The target is a putative Se/S carrier protein-like domain-containing protein from Porphyromonas crevioricanis: MAGCNSFYVIFASTRAFLQALERIRKADIPHQVRTVPDYLHPECGMCLYIPAAYRSQSEEKIGQQPDTLFID

The starting binder is a nanobody: QVQLQESGGGLVQAGGSLRLSCKASGIVSSIESMTWYRQAPGKERELVALILSSGKSATVDSVKGRFTISRDNVQNTVYLEMNNLKPEDTAVYYCNAKLRFSPPDYWGQGTQVTVSS

This is the structural model for those sequences.
């Protein structure tokens, strides 16, 4: 089962990705930047990969947006 | 464990070009991403461009089409090619390296870019 200890955040745009990345980094939240698989046909080819323990903090810092997906 | 050295800054006329370099040394195989930041006097430091070890990259909208980030994995160097420079690009430019899951980040000392009108 993928993602049992971590989750992904997928963004609708490069702008949204860069904004979220800056907020995550300023908050010192552990993360990786990973490529989004091509079959998802992403406008932004990068996503965040974050330990599950930081889910609530990450949601707070990134904010709730309809086009931002948090995937376990 | 990682040392970063920026170079390539200087004084340039508006419309001109510069290429910044960030050479990484030390345990460079663990670097996940390299990021250029800049800080103008009296302003907060802002992200400009990011490049992953895979070569995938992104730039902020304010410099899109003018700045290009690239990397040379043999030289362990990341470049920021800056074209059509404007006075508002004047800042100290900092290179940042982030390792996998390993805060804190590593920072260079910065290189001054000054764009005269």
């Amino acid at each position: 089962m993928a993602g049992c200890n971590s989750f992904y955040v997928i963004f609708a745009s490069t702008r949204a990705f860069l904004q979220a990345l800056e907020r995550i980094r300023k908050a010192d939240i552990p993360h990786q930047v990973r490529t989004v698989p091509d079959y998802l046909h992403p406008e932004c080819g990068m996503c965040l990969y974050i330990p599950a323990a930081y889910r609530s903090q990450s949601e707070e810092k990134i904010g709730q947006q309809p086009d931002t997906l948090f995937i376990d | 464990q990682v040392q970063l050295q920026e170079s390539g800054g200087g004084l340039v006329q508006a419309g001109g070009s510069l290429r910044l370099s960030c050479k990484a040394s030390g345990i460079v195989s663990s670097i996940e991403s390299m990021t250029w930041y800049r800080q103008a006097p009296g302003k907060e430091r802002e992200l400009v461009a990011l490049i992953l070890s895979s070569g995938k990259s992104a730039t902020v909208d304010s410099v899109k089409g003018r700045f290009t980030i690239s990397r040379d994995n043999v030289q362990n160097t990341v470049y920021l090619e800056m074209n059509n420079l404007k006075p508002e690009d004047t800042a100290v430019y900092y290179c940042n390296a982030k390792l996998r899951f390993s805060p804190p980040d590593y920072w260079g000392q910065g290189t001054q870019v000054t764009v005269s009108s």

The site spans a helical stretch of the target (Thr14 to Lys26), a loop (Pro30, His31) and strands carrying Gln32 to Thr35, Met46, Tyr49 and Pro51. Numbering is sequential along each chain, not by an antibody scheme. Every structure and effect on binding here is computed, not measured.

## Design 1

What happens when the nanobody's CDR3 loop takes R100P and D105Q? The pair is predicted to weaken binding greatly. Arg100 sits near the target's Arg34, so removing its like charge looks sensible, and Asp105 has no lasting contact. Yet no reliable pose emerges, and the old contacts do not explain why.

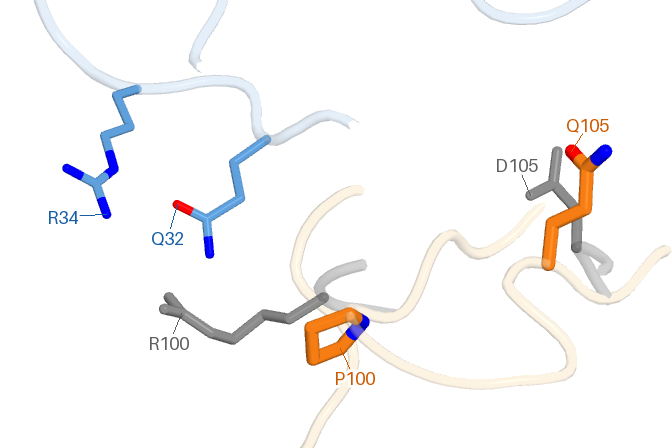
R100P and D105Q overlaid on the earlier pose near target Gln32 and Arg34, with old side chains gray, new ones orange and target residues blue. Dashes in these pictures mark polar contacts in a single prediction; the text counts only contacts that most of the models share.

## Design 2

How does D105Q fare beside E32N in CDR1? This is expected to hurt badly. Glu32 rests against the target's Gln32 and hydrogen-bonds to its Val33 backbone. Asparagine is shorter and neutral, but with the binder's placement uncertain, neither change can be singled out.

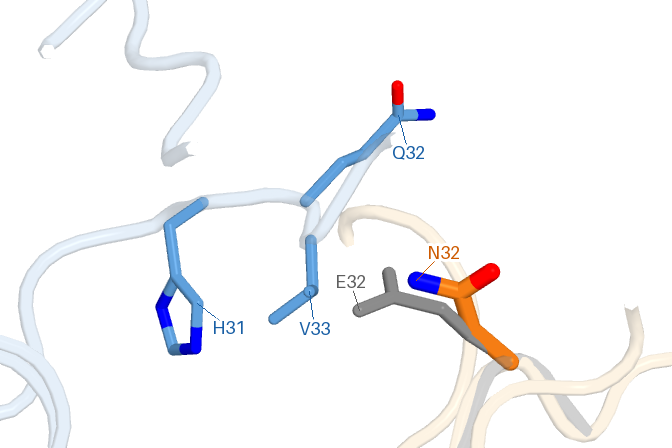
E32N overlaid on the earlier pose, with target His31, Gln32 and Val33.

## Design 3

What about E32L with L50A in CDR2? Affinity is expected to fall sharply, and the model settles on no dependable pose. Leucine's side chain cannot hydrogen-bond as Glu32 can, while alanine removes most of the side chain touching target Met46. Either loss could matter.

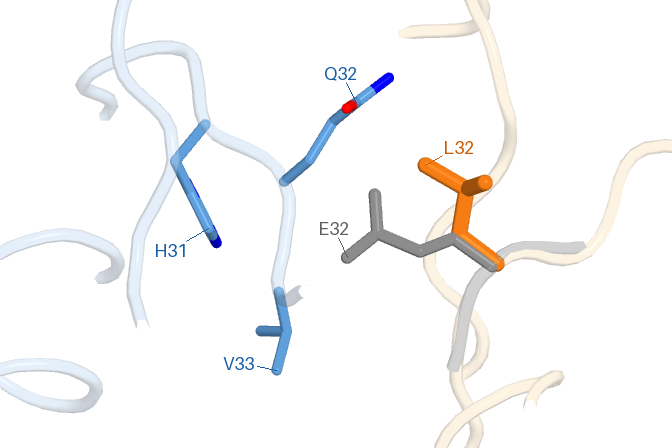
E32L overlaid on the earlier pose, with target His31, Gln32 and Val33.

## Design 4

Suppose CDR2 takes S57I and CDR3 takes F101P? Weaker binding is predicted. Phe101 lies against the target's Pro30, His31, Gln32, Tyr49 and Pro51, whereas proline only grazes Gln32. Neighbouring CDR3 residues pick up contacts, apparently too little to replace the ring. Position 57 skims target Met46 either way.

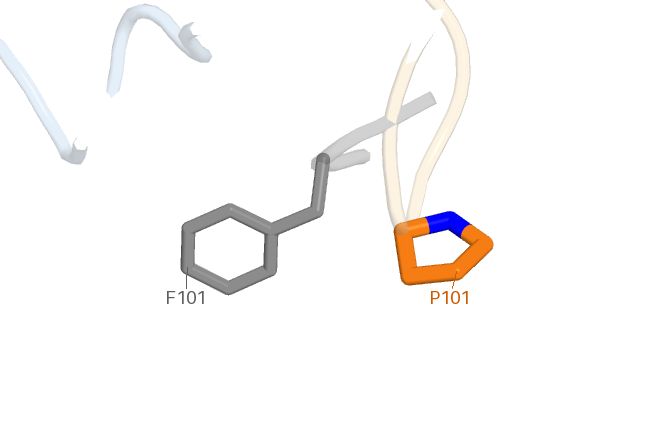
F101P, with the old binder overlaid on the new pose.

## Design 5

And F101Y, together with E32S? These changes are expected to reduce affinity severely. Tyrosine keeps the ring but adds a hydroxyl that needs room, and serine may be too short to reach the target's Val33 backbone. Without a trustworthy pose, both explanations remain guesses.

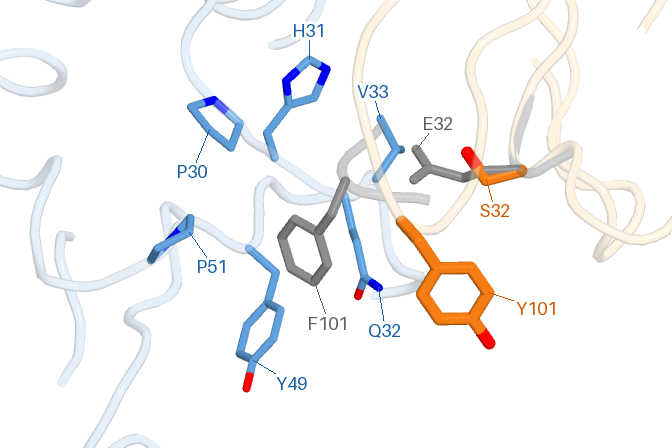
F101Y and E32S overlaid on the earlier pose, with target Pro30 to Val33, Tyr49 and Pro51.

## Design 6

What do L52F and A58Y do in CDR2? They are predicted to weaken binding drastically. Leu52 fits against target Val33 and Met46, and Ala58 against target Leu18. Two aromatic rings may overcrowd this surface, though the model cannot place the variant reliably.

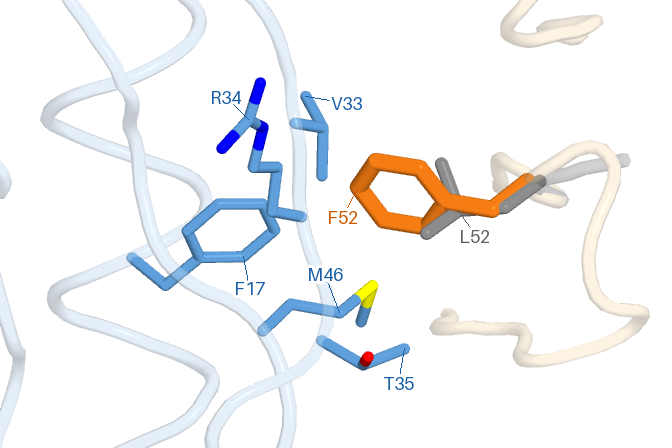
L52F overlaid on the earlier pose, with target Phe17, Val33, Arg34, Thr35 and Met46.

## Design 7

How does R100P fare with M34I in CDR1? The pair is predicted to strengthen binding, and becomes the working design. The like charge near target Arg34 disappears, Pro100 settles against target Gln32, and Phe101 gains a backbone-to-backbone hydrogen bond with target His31, which Lys98 stops touching. Proline may steady the loop. Position 34 makes no lasting contact before or after, but could contribute indirectly.

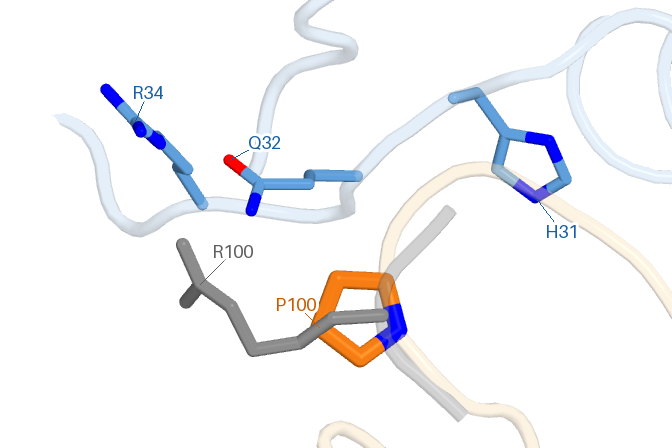
R100P, with target His31, Gln32 and Arg34.

## Design 8

What follows from adding S57T and F101L? They are expected to hurt. Leucine keeps only target Gln32 among the ring's partners and loses the backbone bond, suggesting that hydrophobicity alone is insufficient here. Ser33 also loses its hydrogen bond to target Arg25. Thr57 remains marginal, although Leu50 and Ala58 gain contact with target Met46.

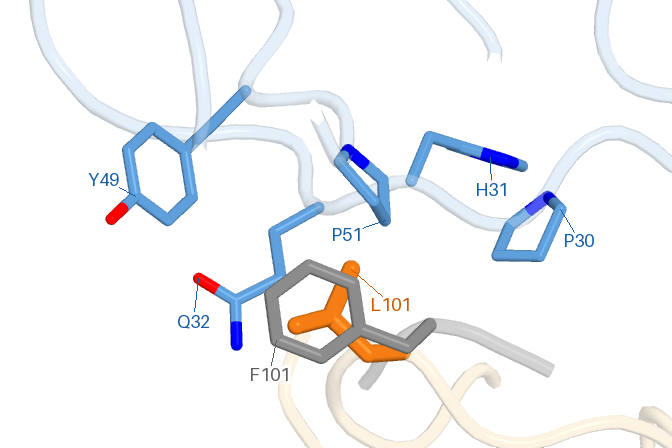
F101L, with target Pro30, His31, Gln32, Tyr49 and Pro51.

## Design 9

What if E32N comes with S54D in CDR2? Enhanced affinity is expected, and both changes are kept. Asn32 preserves glutamate's contacts, so this position evidently needs no charge. Asp54 hydrogen-bonds to target Thr35, which serine only brushed, while Leu50 and Lys98 regain target Met46 and His31, respectively. Compared with design 2, the lesson is that a change's company matters.

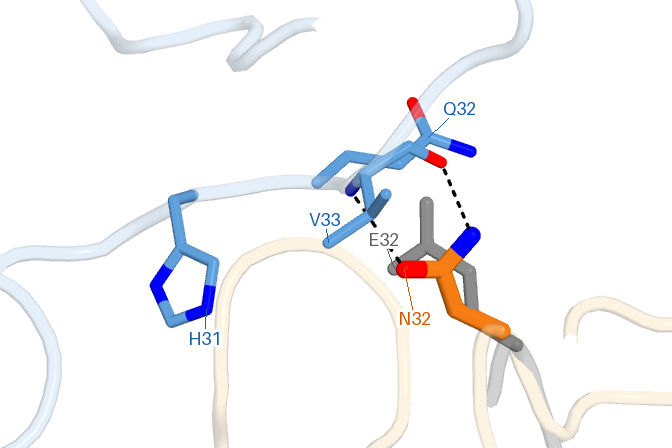
E32N, with target His31, Gln32 and Val33.

## Design 10

Where do S33V in CDR1 and K56A in CDR2 lead? They are predicted to strengthen binding, and join the working design. Ser33's hydrogen bond to target Arg25 goes, and alanine retains little of lysine's contact with target Thr35, Gly45 and Met46. However, framework Tyr37 now touches and hydrogen-bonds to target Glu22, and Leu47 meets target Leu18. The binder may be seating better against the helix.

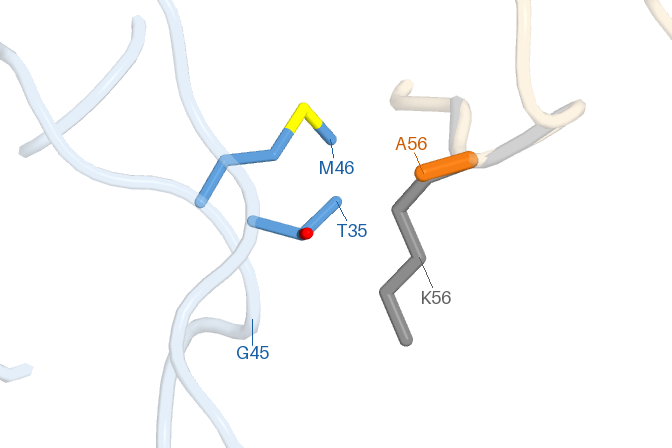
K56A, with target Thr35, Gly45 and Met46.

## Design 11

How do S57T and F101L behave now, with D105Q added? A large reduction in affinity is expected. The binder adopts a different pose, in which Leu101 holds none of phenylalanine's contacts, Thr57 grazes target Leu18 instead of Met46, and position 105 stays unengaged. The ring may be what anchors the orientation.

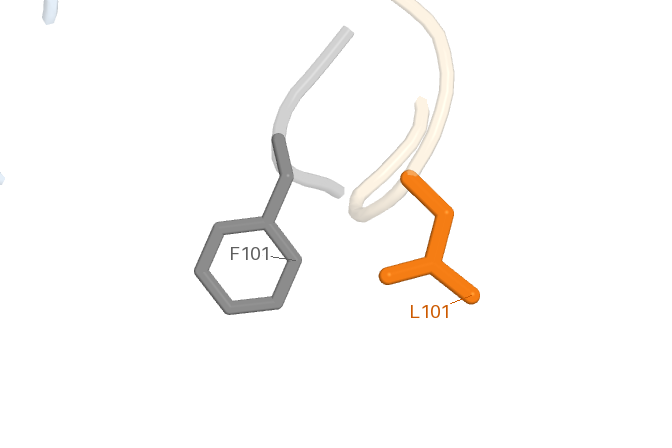
F101L, with the old binder overlaid on the new pose.

## Design 12

What comes of V33I in CDR1 and L99Q in CDR3? The pair is expected to hurt. Isoleucine rests more fully on the target's Val33 than valine does, and position 99 only brushes target His31 in either form. These contacts do not account for the decline.

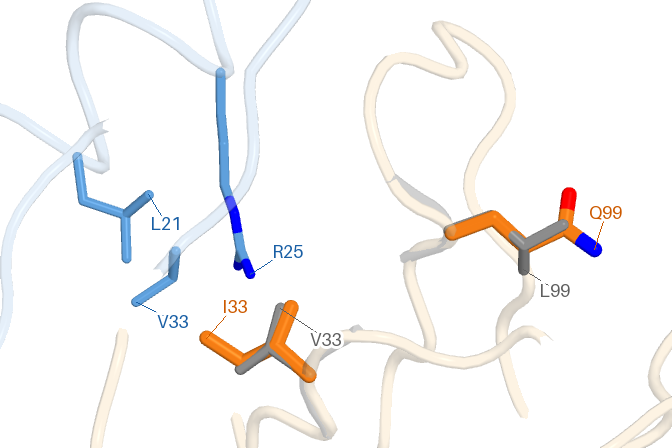
V33I and L99Q, with target Leu21, Arg25 and Val33.

## Design 13

What about A58T and T59D in CDR2, plus N96Y in CDR3? Predicted binding is essentially unchanged, so the working design stands. Thr58 adds target Thr14 and Met46 to its Leu18 contact, while position 59 stays peripheral. Tyr96 and Tyr37 lean on target Arg25, but the binder's Thr35 loses its hydrogen bond there and Leu50 leaves target Leu18. Gains and losses seem to cancel.

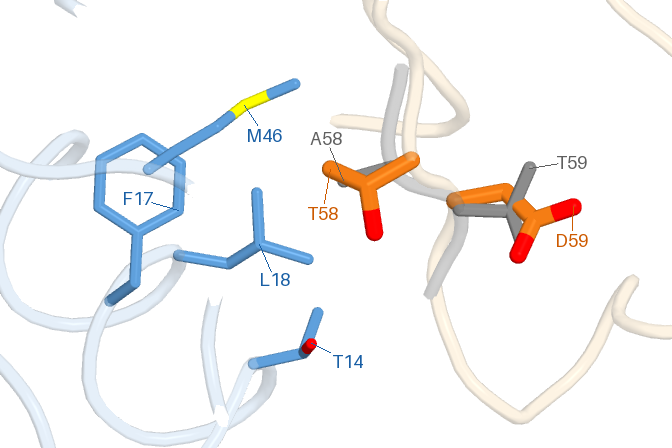
A58T and T59D, with target Thr14, Phe17, Leu18 and Met46.

## Design 14

Suppose CDR1 takes S30R while CDR3 takes K98Q and D105Q? This is expected to help, and all three are carried forward. Lys98 merely lies against target Arg25 and His31, whereas Gln98 hydrogen-bonds to both. A neutral amide plausibly suits an arginine neighbour better than another positive charge. Leu50 also gains target Phe17, and Pro104 gains Arg25. Positions 30 and 105 still lack stable contacts, and their share is unknown.

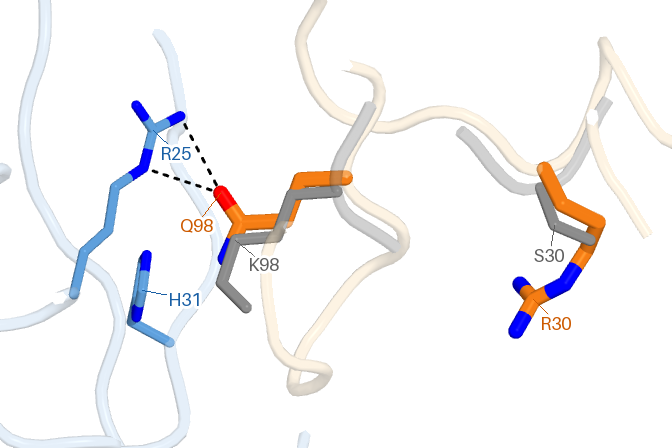
K98Q and S30R, with target Arg25 and His31.

## Design 15

How do T35P, D54G and F101L, one in each loop, play out? They are predicted to weaken binding profoundly, with no credible pose. Proline cannot make the binder's Thr35 hydrogen bond to target Arg25 and may distort the strand. Leucine again removes the ring at 101, while Asp54 has only a light contact to lose.

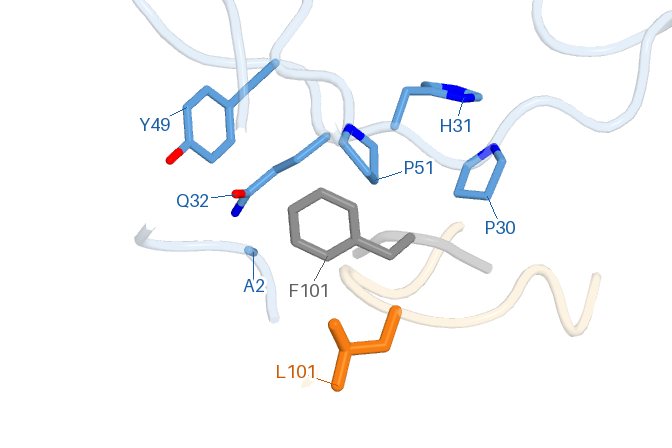
F101L overlaid on the earlier pose, with target Pro30, His31, Gln32, Tyr49 and Pro51.

## Design 16

What is the effect of L52V and D54I in CDR2 with P104D in CDR3? They are expected to reduce affinity. The shorter valine keeps target Val33 and Met46 but misses Arg34, Ile54 drifts from target Thr35, and Asp104 loses proline's contact with target Arg25 despite its opposite charge. Gln98's two hydrogen bonds and Leu50's contact with target Met46 also vanish, so the damage looks distributed.

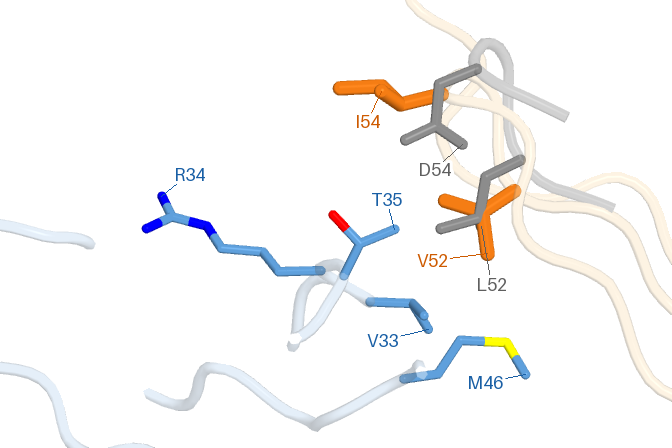
L52V and D54I, with target Val33, Arg34, Thr35 and Met46.

## What this target wants

Design 14 is the best overall, with a confidently modelled interface and far stronger predicted binding than the start. It carries S30R, E32N, S33V, M34I, S54D, K56A, K98Q, R100P and D105Q: QVQLQESGGGLVQAGGSLRLSCKASGIVSRINVITWYRQAPGKERELVALILSDGASATVDSVKGRFTISRDNVQNTVYLEMNNLKPEDTAVYYCNAQLPFSPPQYWGQGTQVTVSS

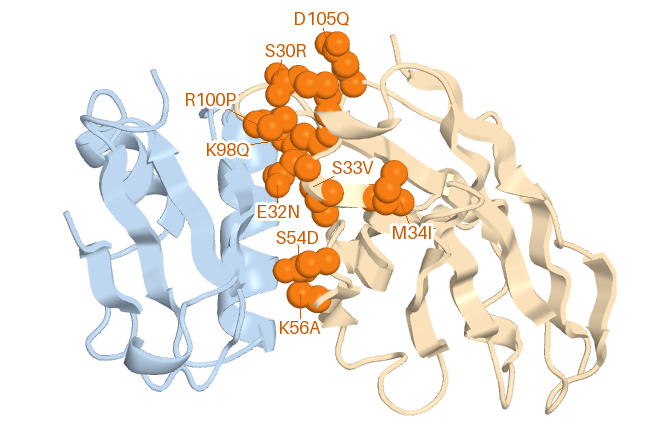
The final complex, with the target pale blue, the binder pale orange and side chains that differ from the start as orange spheres.

The predictions favor phenylalanine at binder position 101, spread across the target's Pro30, His31, Gln32, Tyr49 and Pro51. Every design replacing it fares worse, though always alongside other changes. Nearby, they favor uncharged residues: Pro100 and Asn32 against target Gln32, with Asn32 also bonding to the Val33 backbone.

Target Arg25 is best served by neutral hydrogen-bonding partners, the binder's Thr35, Tyr37 and Gln98, with Pro104 alongside. Leu47, Leu50 and Leu52, with small Ala56 and Ala58, cover the hydrophobic surface around target Phe17, Leu18, Val33 and Met46, while Asp61 forms a salt bridge with target Arg15.

The results argue against positive charge beside the target's arginines, paired aromatic rings at 52 and 58, and proline at 35. Because changes always come in groups, these are inferences, and a change that fails in one combination can belong in another.